# Mutating a minibinder against the copper chaperone PCu(A)C

The target was the copper chaperone PCu(A)C from Alphaproteobacteria.

Target sequence: MTMLARFGAALLALAALSGPALADGPVTVTAAWARAGAPTAKAGAAFLTVTNTGAEPDRLVSAQTPVADKAELHTHLMDNGVMKMRAVDSIDVAPGAPVTLKPGGLHVMLMGLKQPLTEGSRFPVTLTFDKAGAVTVEVTVQGAAAMGPAH

Starting minibinder: DSEDENHIVRTLKVEVDGLPPVTVKVTLNKKTGELEVEIIRRESPAPEDYDADFIKPNFREPILKALKQ

Computed backbone of the complex, before any changes:
């Protein structure tokens, strides 16, 4: 009885039951992975692919995870010889073509990591879409130089 | 900036999310693909959330792309 309606546990259970089972929101998230980080790293990135098989556009508007203080949607760009990383308010997920978050592009930035991301470990990330609502996926941590999810 | 048969060394500018940019020295080991990153100049007080341990894994691909030029 120590944790009545603990925010994390209750929220995760509701999200897991409602999101995938209801799939009337046609947005799916696959191939979720991250790179392992240095033992001292306080930030990291997660990558994934979003597919919208419905007729209407949606938007990925936020992310959260218990392994970090904050998760944000970010992108990379080059501006006048300066390499920039920028937060974005949302990522459009139009019907049809998948949107792939990948190293050097769009990604989920993890800030204030509670523990370093260790190769072989797994952690949940909950993505919130305007129409589809919350979708929780398991991120698998790959090697520090990985270019994609495990096969 | 330098390059020999084993290493490429470059000075680059990096900016995270509107924080003041930093100047980094990057060293690529051409034989192993290992990348080292050292911050050599900050234009204002250091940002709370990023240092070389953040830049190296999160900017690897744009750094490698820049080194090919």

All structures and outcomes below were predicted by computation, and none was checked by experiment.

## Trial 1: E15Q/F54N

The starting design served as the first template, the running best against which each variant was compared. Its strand residue E15 made backbone hydrogen bonds with target M83 and M85 and salt bridges with K84 and R86. Its helix residue F54 lay against target A43, M85 and M109.

The calculation disfavored E15Q/F54N, and the template was kept. The variant could not be placed reliably on the target. Losing the charge, the aromatic ring or both could have been responsible.

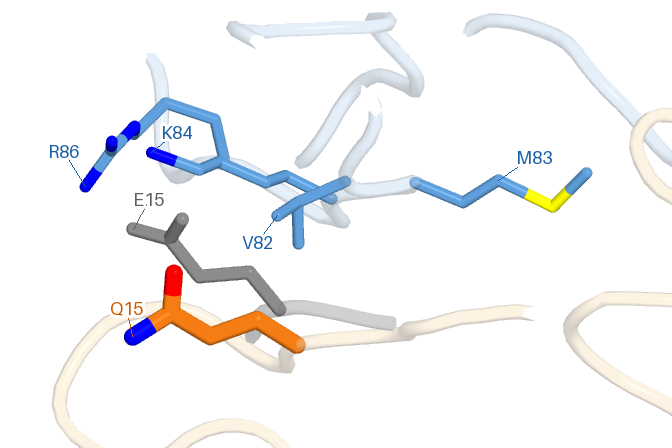
E15Q near target V82, M83, K84 and R86, with the old side chain gray, the new one orange and the target blue. These views use one predicted model apiece and draw its polar contacts as dashes; the text follows the consensus of the predictions, so the two can differ.

## Trial 2: V16I/P62Q

Binder V16, in the strand, only grazed target M85, while P62, in the helix, rested against target H76 and G104.

V16I/P62Q was predicted to bind more tightly and became the template. The larger I16 reached target M85 and M109. Q62 contacted target H76 and M83 and hydrogen-bonded to H76 and the L77 backbone, which a proline side chain cannot do. These gains probably outweighed the lost salt bridges to target R35 and R86.

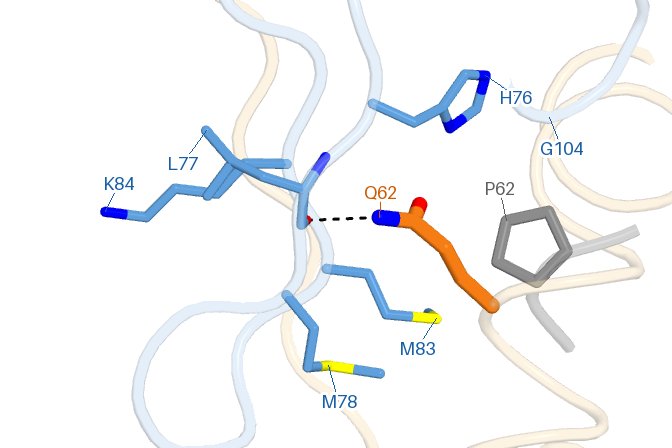
P62Q beside target H76, L77, M83 and G104.

## Trial 3: D17E/D53E

Both mutations lengthened an acidic side chain. The binder's loop residue D17 touched target R86 and A87 and hydrogen-bonded to the backbones of M85 and A87. D53, in the helix, contacted target A38.

The pair was strongly disfavored by the calculation and was dropped. No dependable binding arrangement emerged. With charge unchanged, the extra length at one or both sites was the likely difficulty.

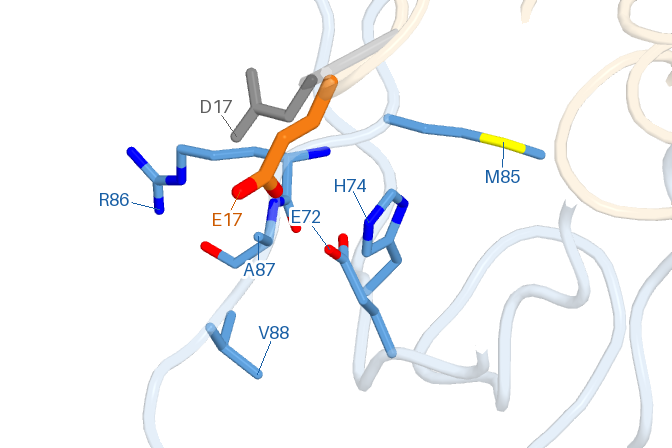
D17E, overlaid on the template's pose, near target E72, M85, R86 and A87.

## Trial 4: I16V/N58L

Binder I16 contacted target M85 and M109, and the helix residue N58 made a backbone hydrogen bond to target H76.

This variant was predicted to bind more weakly than the template. L58 kept that bond and added contacts with target G44, A45, M85 and M109. However, V16 no longer reached M109, and binder L19 lost its contact with target M111. More packing at one position did not ensure a better interface overall.

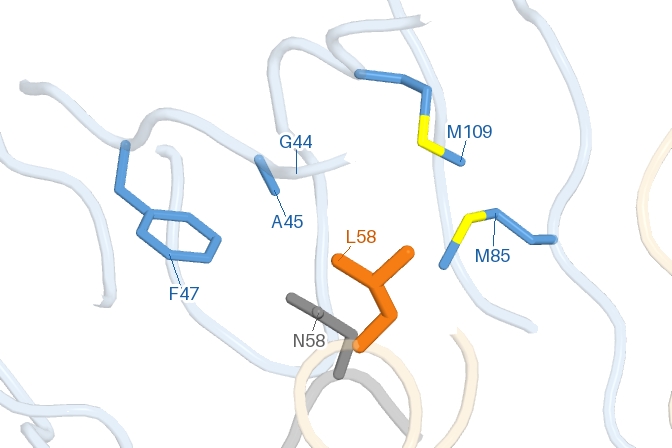
N58L among target G44, A45, M85 and M109.

## Trial 5: F59W/Q62V

The binder's helix residue F59 sat against target H76, M83, K84 and M85, beside the hydrogen-bonding Q62.

The calculation favored the template over F59W/Q62V. The larger W59 ring found no additional partners. V62 touched target H76, M83 and G104 but made neither of the glutamine's hydrogen bonds, a plausible cause of the decline. Binder D17 also came close to the like-charged target E72.

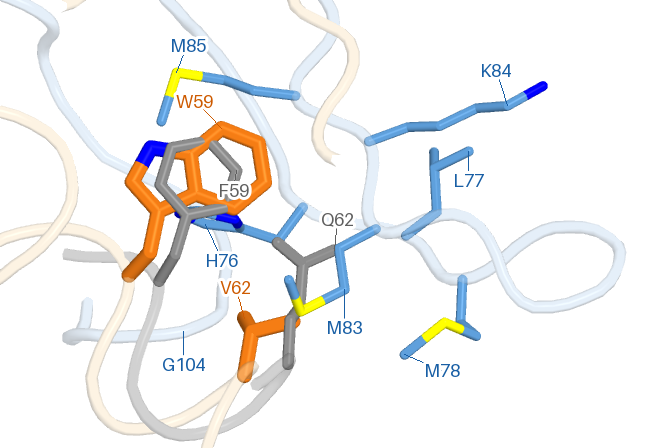
F59W and Q62V with target H76, L77, M83 and M85.

## Trial 6: F54Y/A66L

In the binder helix, F54 covered target A43, G44, M85 and M109, whereas A66 just brushed target M78.

Predicted binding was much weaker, so neither mutation was kept. The model gave no trustworthy complex. A tyrosine hydroxyl may have suited the nonpolar patch poorly, although crowding by L66 was also possible.

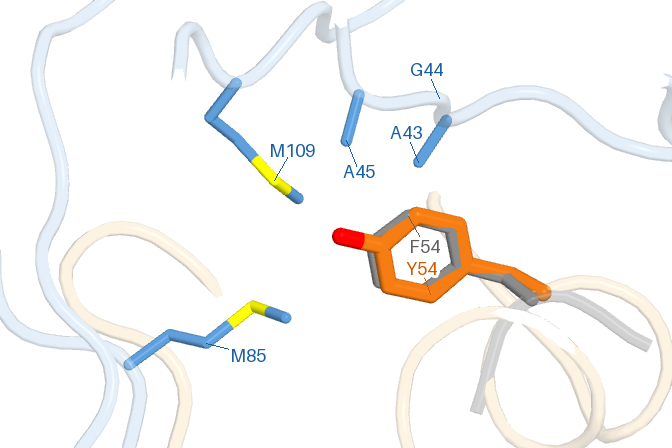
F54Y facing target A43, G44, M85 and M109.

## Trial 7: L12Q/E48R

The binder's strand residue L12 leaned on target M83, and its loop residue E48 lay against target K42.

L12Q/E48R was heavily disfavored by the calculation and discarded. Its position on the target was uncertain. Either mutation could have hurt, since one put a polar amide beside a methionine and the other a positive charge beside a lysine.

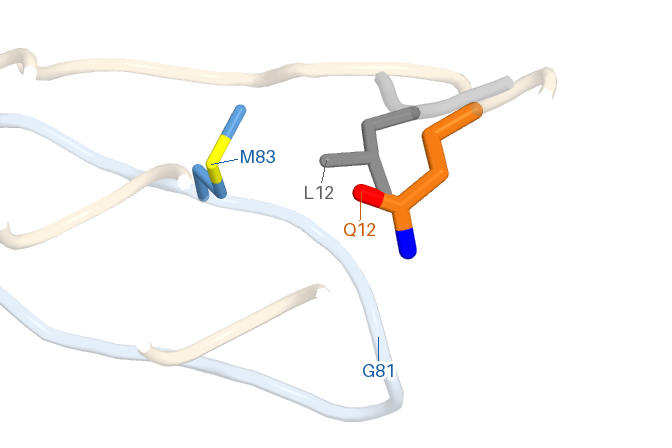
L12Q, overlaid on the template's pose, near target G81 and M83.

## Trial 8: K13L/Q62S

Binder K13, in the strand, touched target V82 and paired its backbone with M83. Q62 bridged target H76, L77 and M83.

Weaker binding was predicted, and the template stood. L13 preserved the lysine's contacts. S62 still hydrogen-bonded to target H76 but lost the packing against it and the bond to L77. Together with Q62V, this suggested that the site needed both polarity and reach.

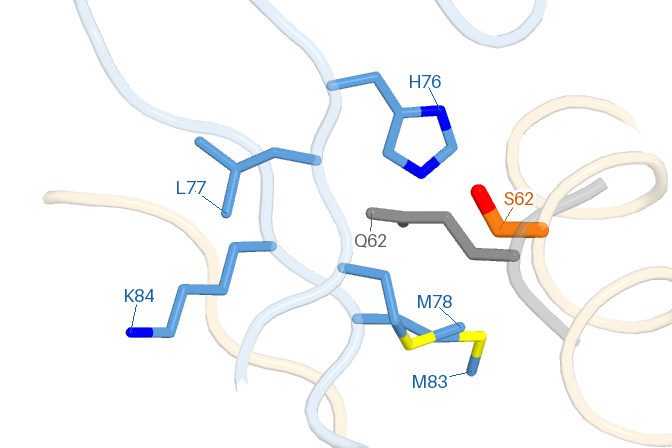
Q62S near target H76, L77 and M83.

## Trial 9: E15D/D53Y

Binder E15 touched target V82 and formed a salt bridge with K84, alongside its backbone pairing. D53 rested on target A38.

The calculation strongly disfavored this pair, which was set aside. No convincing pose was found. Aspartate may have been too short to replace E15, or tyrosine too bulky beside the target's A38 loop.

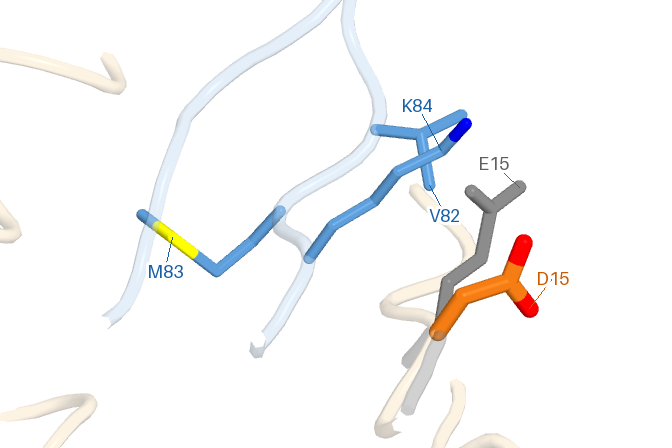
E15D beside target V82, M83 and K84.

## Trial 10: D53Y/I63V

D53Y was next combined with a shortening of the binder's helix residue I63, which contacted target M83.

This variant was predicted to bind much more weakly than the template. It too lacked a reliable pose. Every replacement of D53 had been larger and had accompanied a steep decline, suggesting limited room, though none was tested alone.

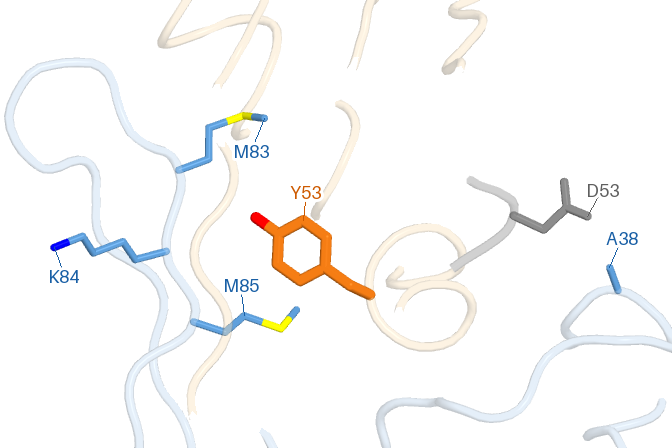
D53Y, overlaid on the template's pose, with target A38, M83, K84 and M85.

## Trial 11: L19V/F59M

The binder's loop residue L19 touched target M111, and F59 spanned target H76 and M83 through M85.

L19V/F59M was disfavored by the calculation and not retained. V19 had no persistent target contact, and M59 kept only M83 and M85. Reduced nonpolar coverage probably cost more than was gained from a restored salt bridge between binder E61 and target R35.

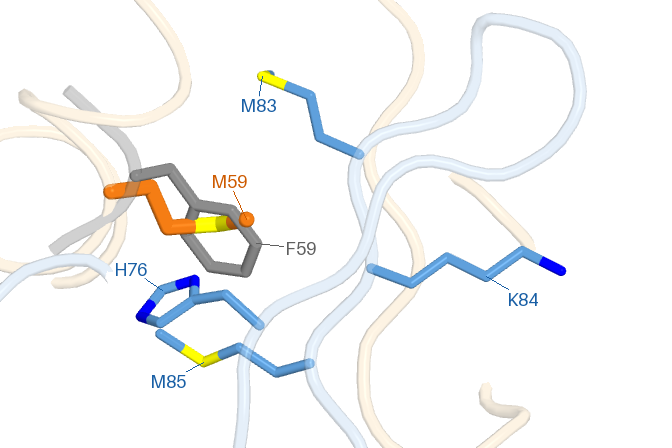
F59M with target H76, M83, K84 and M85.

## Trial 12: A46L/N58H

Binder A46 lay in a loop without lasting target contact, while N58 bonded to target H76 through its backbone.

The calculation favored A46L/N58H, making it the new template. H58 kept the bond and added contact with target M109, while L46 stayed off the interface. Binder E61 regained target R35 and P103, although I16 lost its methionine contacts. Because L58 had also reached M109, that contact alone seemed insufficient to explain the gain.

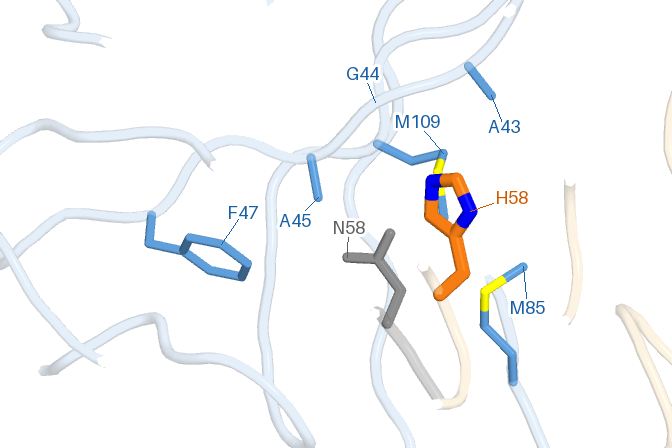
N58H near target G44, A45, M85 and M109.

## Trial 13: H7Y/K65E

Neither H7, in the binder strand, nor K65, in its helix, made consistent contact with the target.

Predicted binding was essentially unchanged, and the template was kept. Y7 and E65 also stayed clear of the target, which probably explained why even a charge reversal was tolerated.

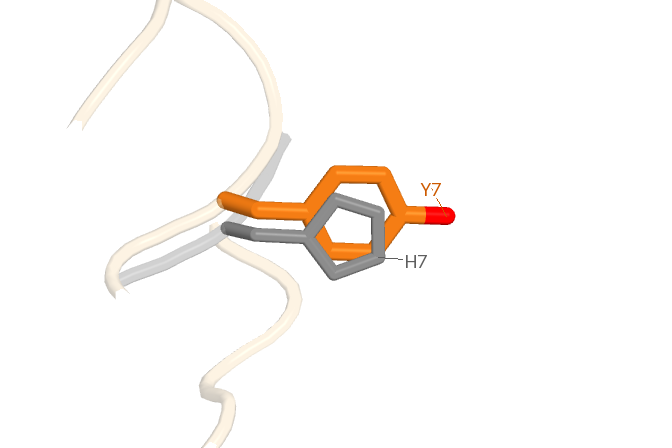
H7Y, with no target residue close enough to be drawn.

## Trial 14: E15F/R60E

In this template, binder E15 again formed salt bridges with both target K84 and R86. R60, in the helix, made only glancing contact with target R35 and A145.

E15F/R60E was predicted to bind far more weakly and was dropped. No well-defined complex was obtained. Losing the salt bridges may have contributed, but the charge reversal at binder position 60 could not be excluded.

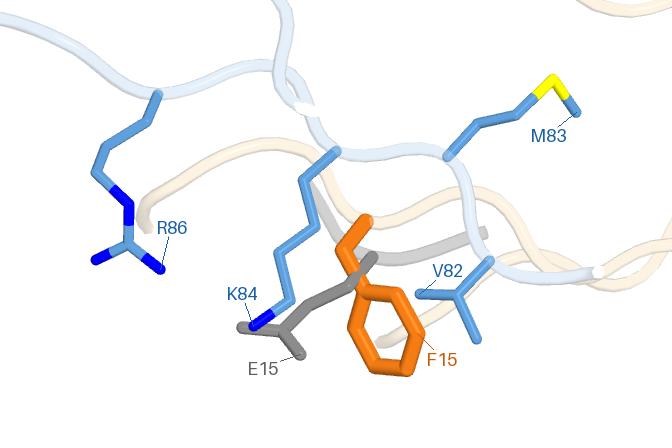
E15F beside target V82, M83, K84 and R86.

## Trial 15: E15K/E61K

Both binder glutamates faced basic residues. E15 paired with target K84 and R86, and E61, in the helix, paired with R35 while touching P103 and M147.

The calculation strongly favored the template over this variant. The binder had no reliable placement, consistent with salt bridges giving way to repulsion between positive charges.

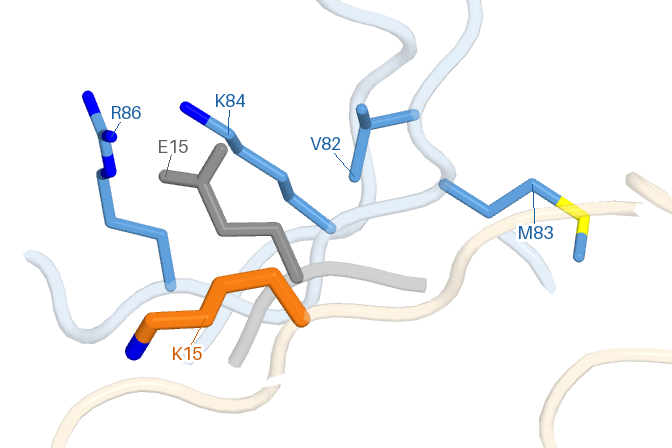
E15K near target K84 and R86.

## Trial 16: S44G/P57I

The binder's loop residue S44 had no sustained target contact, and its helix residue P57 only skimmed target R35.

S44G/P57I was predicted to bind much more tightly and replaced the template. I57 nestled against target R35, G37 and A144 and made a backbone hydrogen bond to R35. Binder Y50, D53 and H58 gained contacts with target M109, A38 and A45, respectively. Isoleucine probably seated the helix better, though binder G44, still off the interface, might have helped by relaxing its loop.

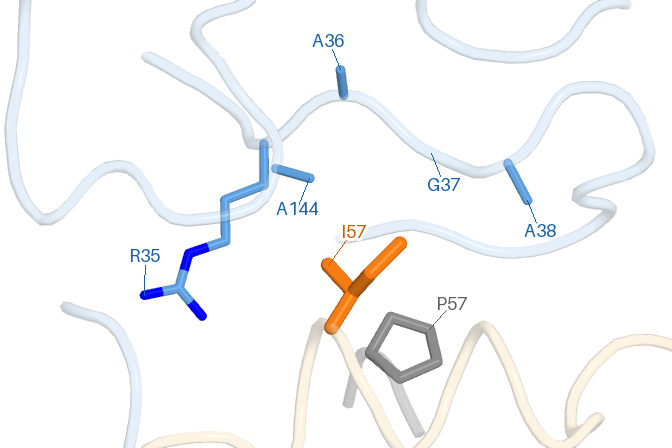
P57I against target R35, G37, A38 and A144.

## Trial 17: V14L/R60A

Both binder residues were marginal contacts, with the strand's V14 near target V82 and M83, and R60 near target R35 and A145.

The pair was strongly disfavored by the calculation and left behind. L14 gained contact with target M83, and A60 still grazed R35. Elsewhere, the binder's loop residue D49 lost target K42, A43 and a hydrogen bond to the G112 backbone. The local contacts did not explain so large a decline, suggesting an indirect effect on the binder's shape.

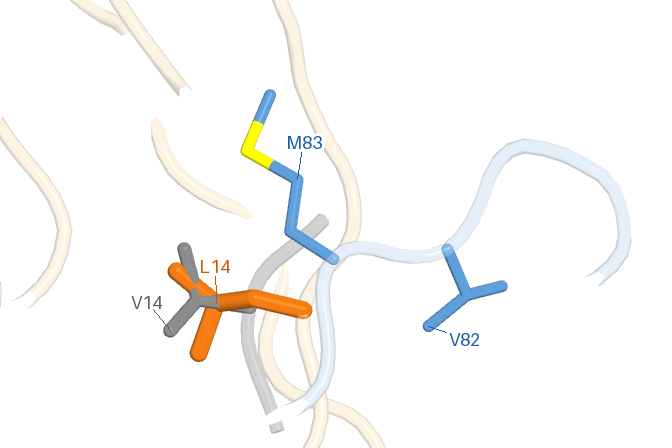
V14L beside target V82 and M83.

## Trial 18: E15L/D49N

Binder E15 paired with target K84 and R86, while D49 touched target K42 and A43 and bonded to the G112 backbone.

The variant was predicted to bind more weakly, leaving the template in place. L15 preserved the backbone pairing and K84 contact without the salt bridges. N49 kept its packing but lost the G112 bond, and binder D17 lost its bond to target A87. The salt bridges thus seemed helpful, though not essential for a defined pose.

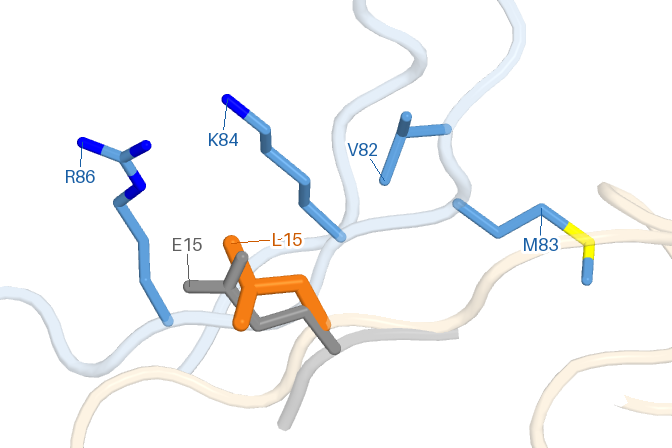
E15L with target V82, M83, K84 and R86.

## The resulting design and the target's preferences

The best design carried V16I/S44G/A46L/P57I/N58H/P62Q. It had a confidently modelled interface and was predicted to bind much more tightly than the starting design.

Final minibinder: DSEDENHIVRTLKVEIDGLPPVTVKVTLNKKTGELEVEIIRREGPLPEDYDADFIKIHFREQILKALKQ

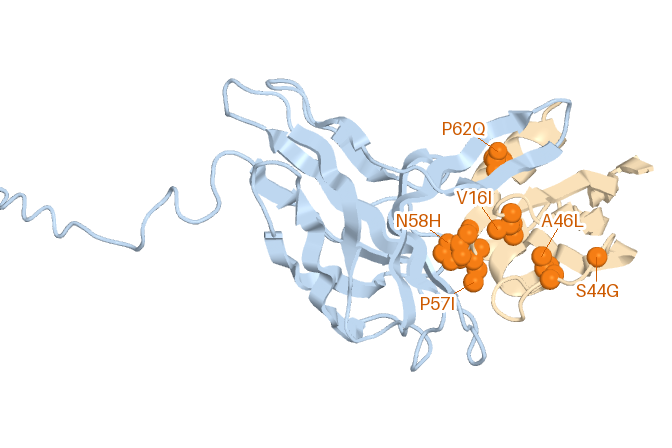
The final complex, with the target pale blue, the binder pale orange and the mutated side chains as orange spheres.

The predictions favored a binder whose K13, E15 and D17 paired their backbones with target M83 and M85. They also favored nonpolar cover for the target's methionines, with binder L12 and I63 on M83, F54 and F59 on M85, and Y50 and F54 on M109. Along the helix, they preferred isoleucine at 57 against target R35 and G37, histidine at 58 beside G44 and A45, and a long polar glutamine at 62 reaching H76 and L77.

Around this core, the calculations favored binder E15 and E61 opposite the target's basic residues, and short aspartates at 17, 49 and 53. They disfavored variants that put positive charge opposite target K42, R35 or K84, added polarity at binder 12 or 54, enlarged D53, or replaced F59 or the lightly contacting R60. Because every mutation was tested with a partner, these preferences remained inferences from paired changes.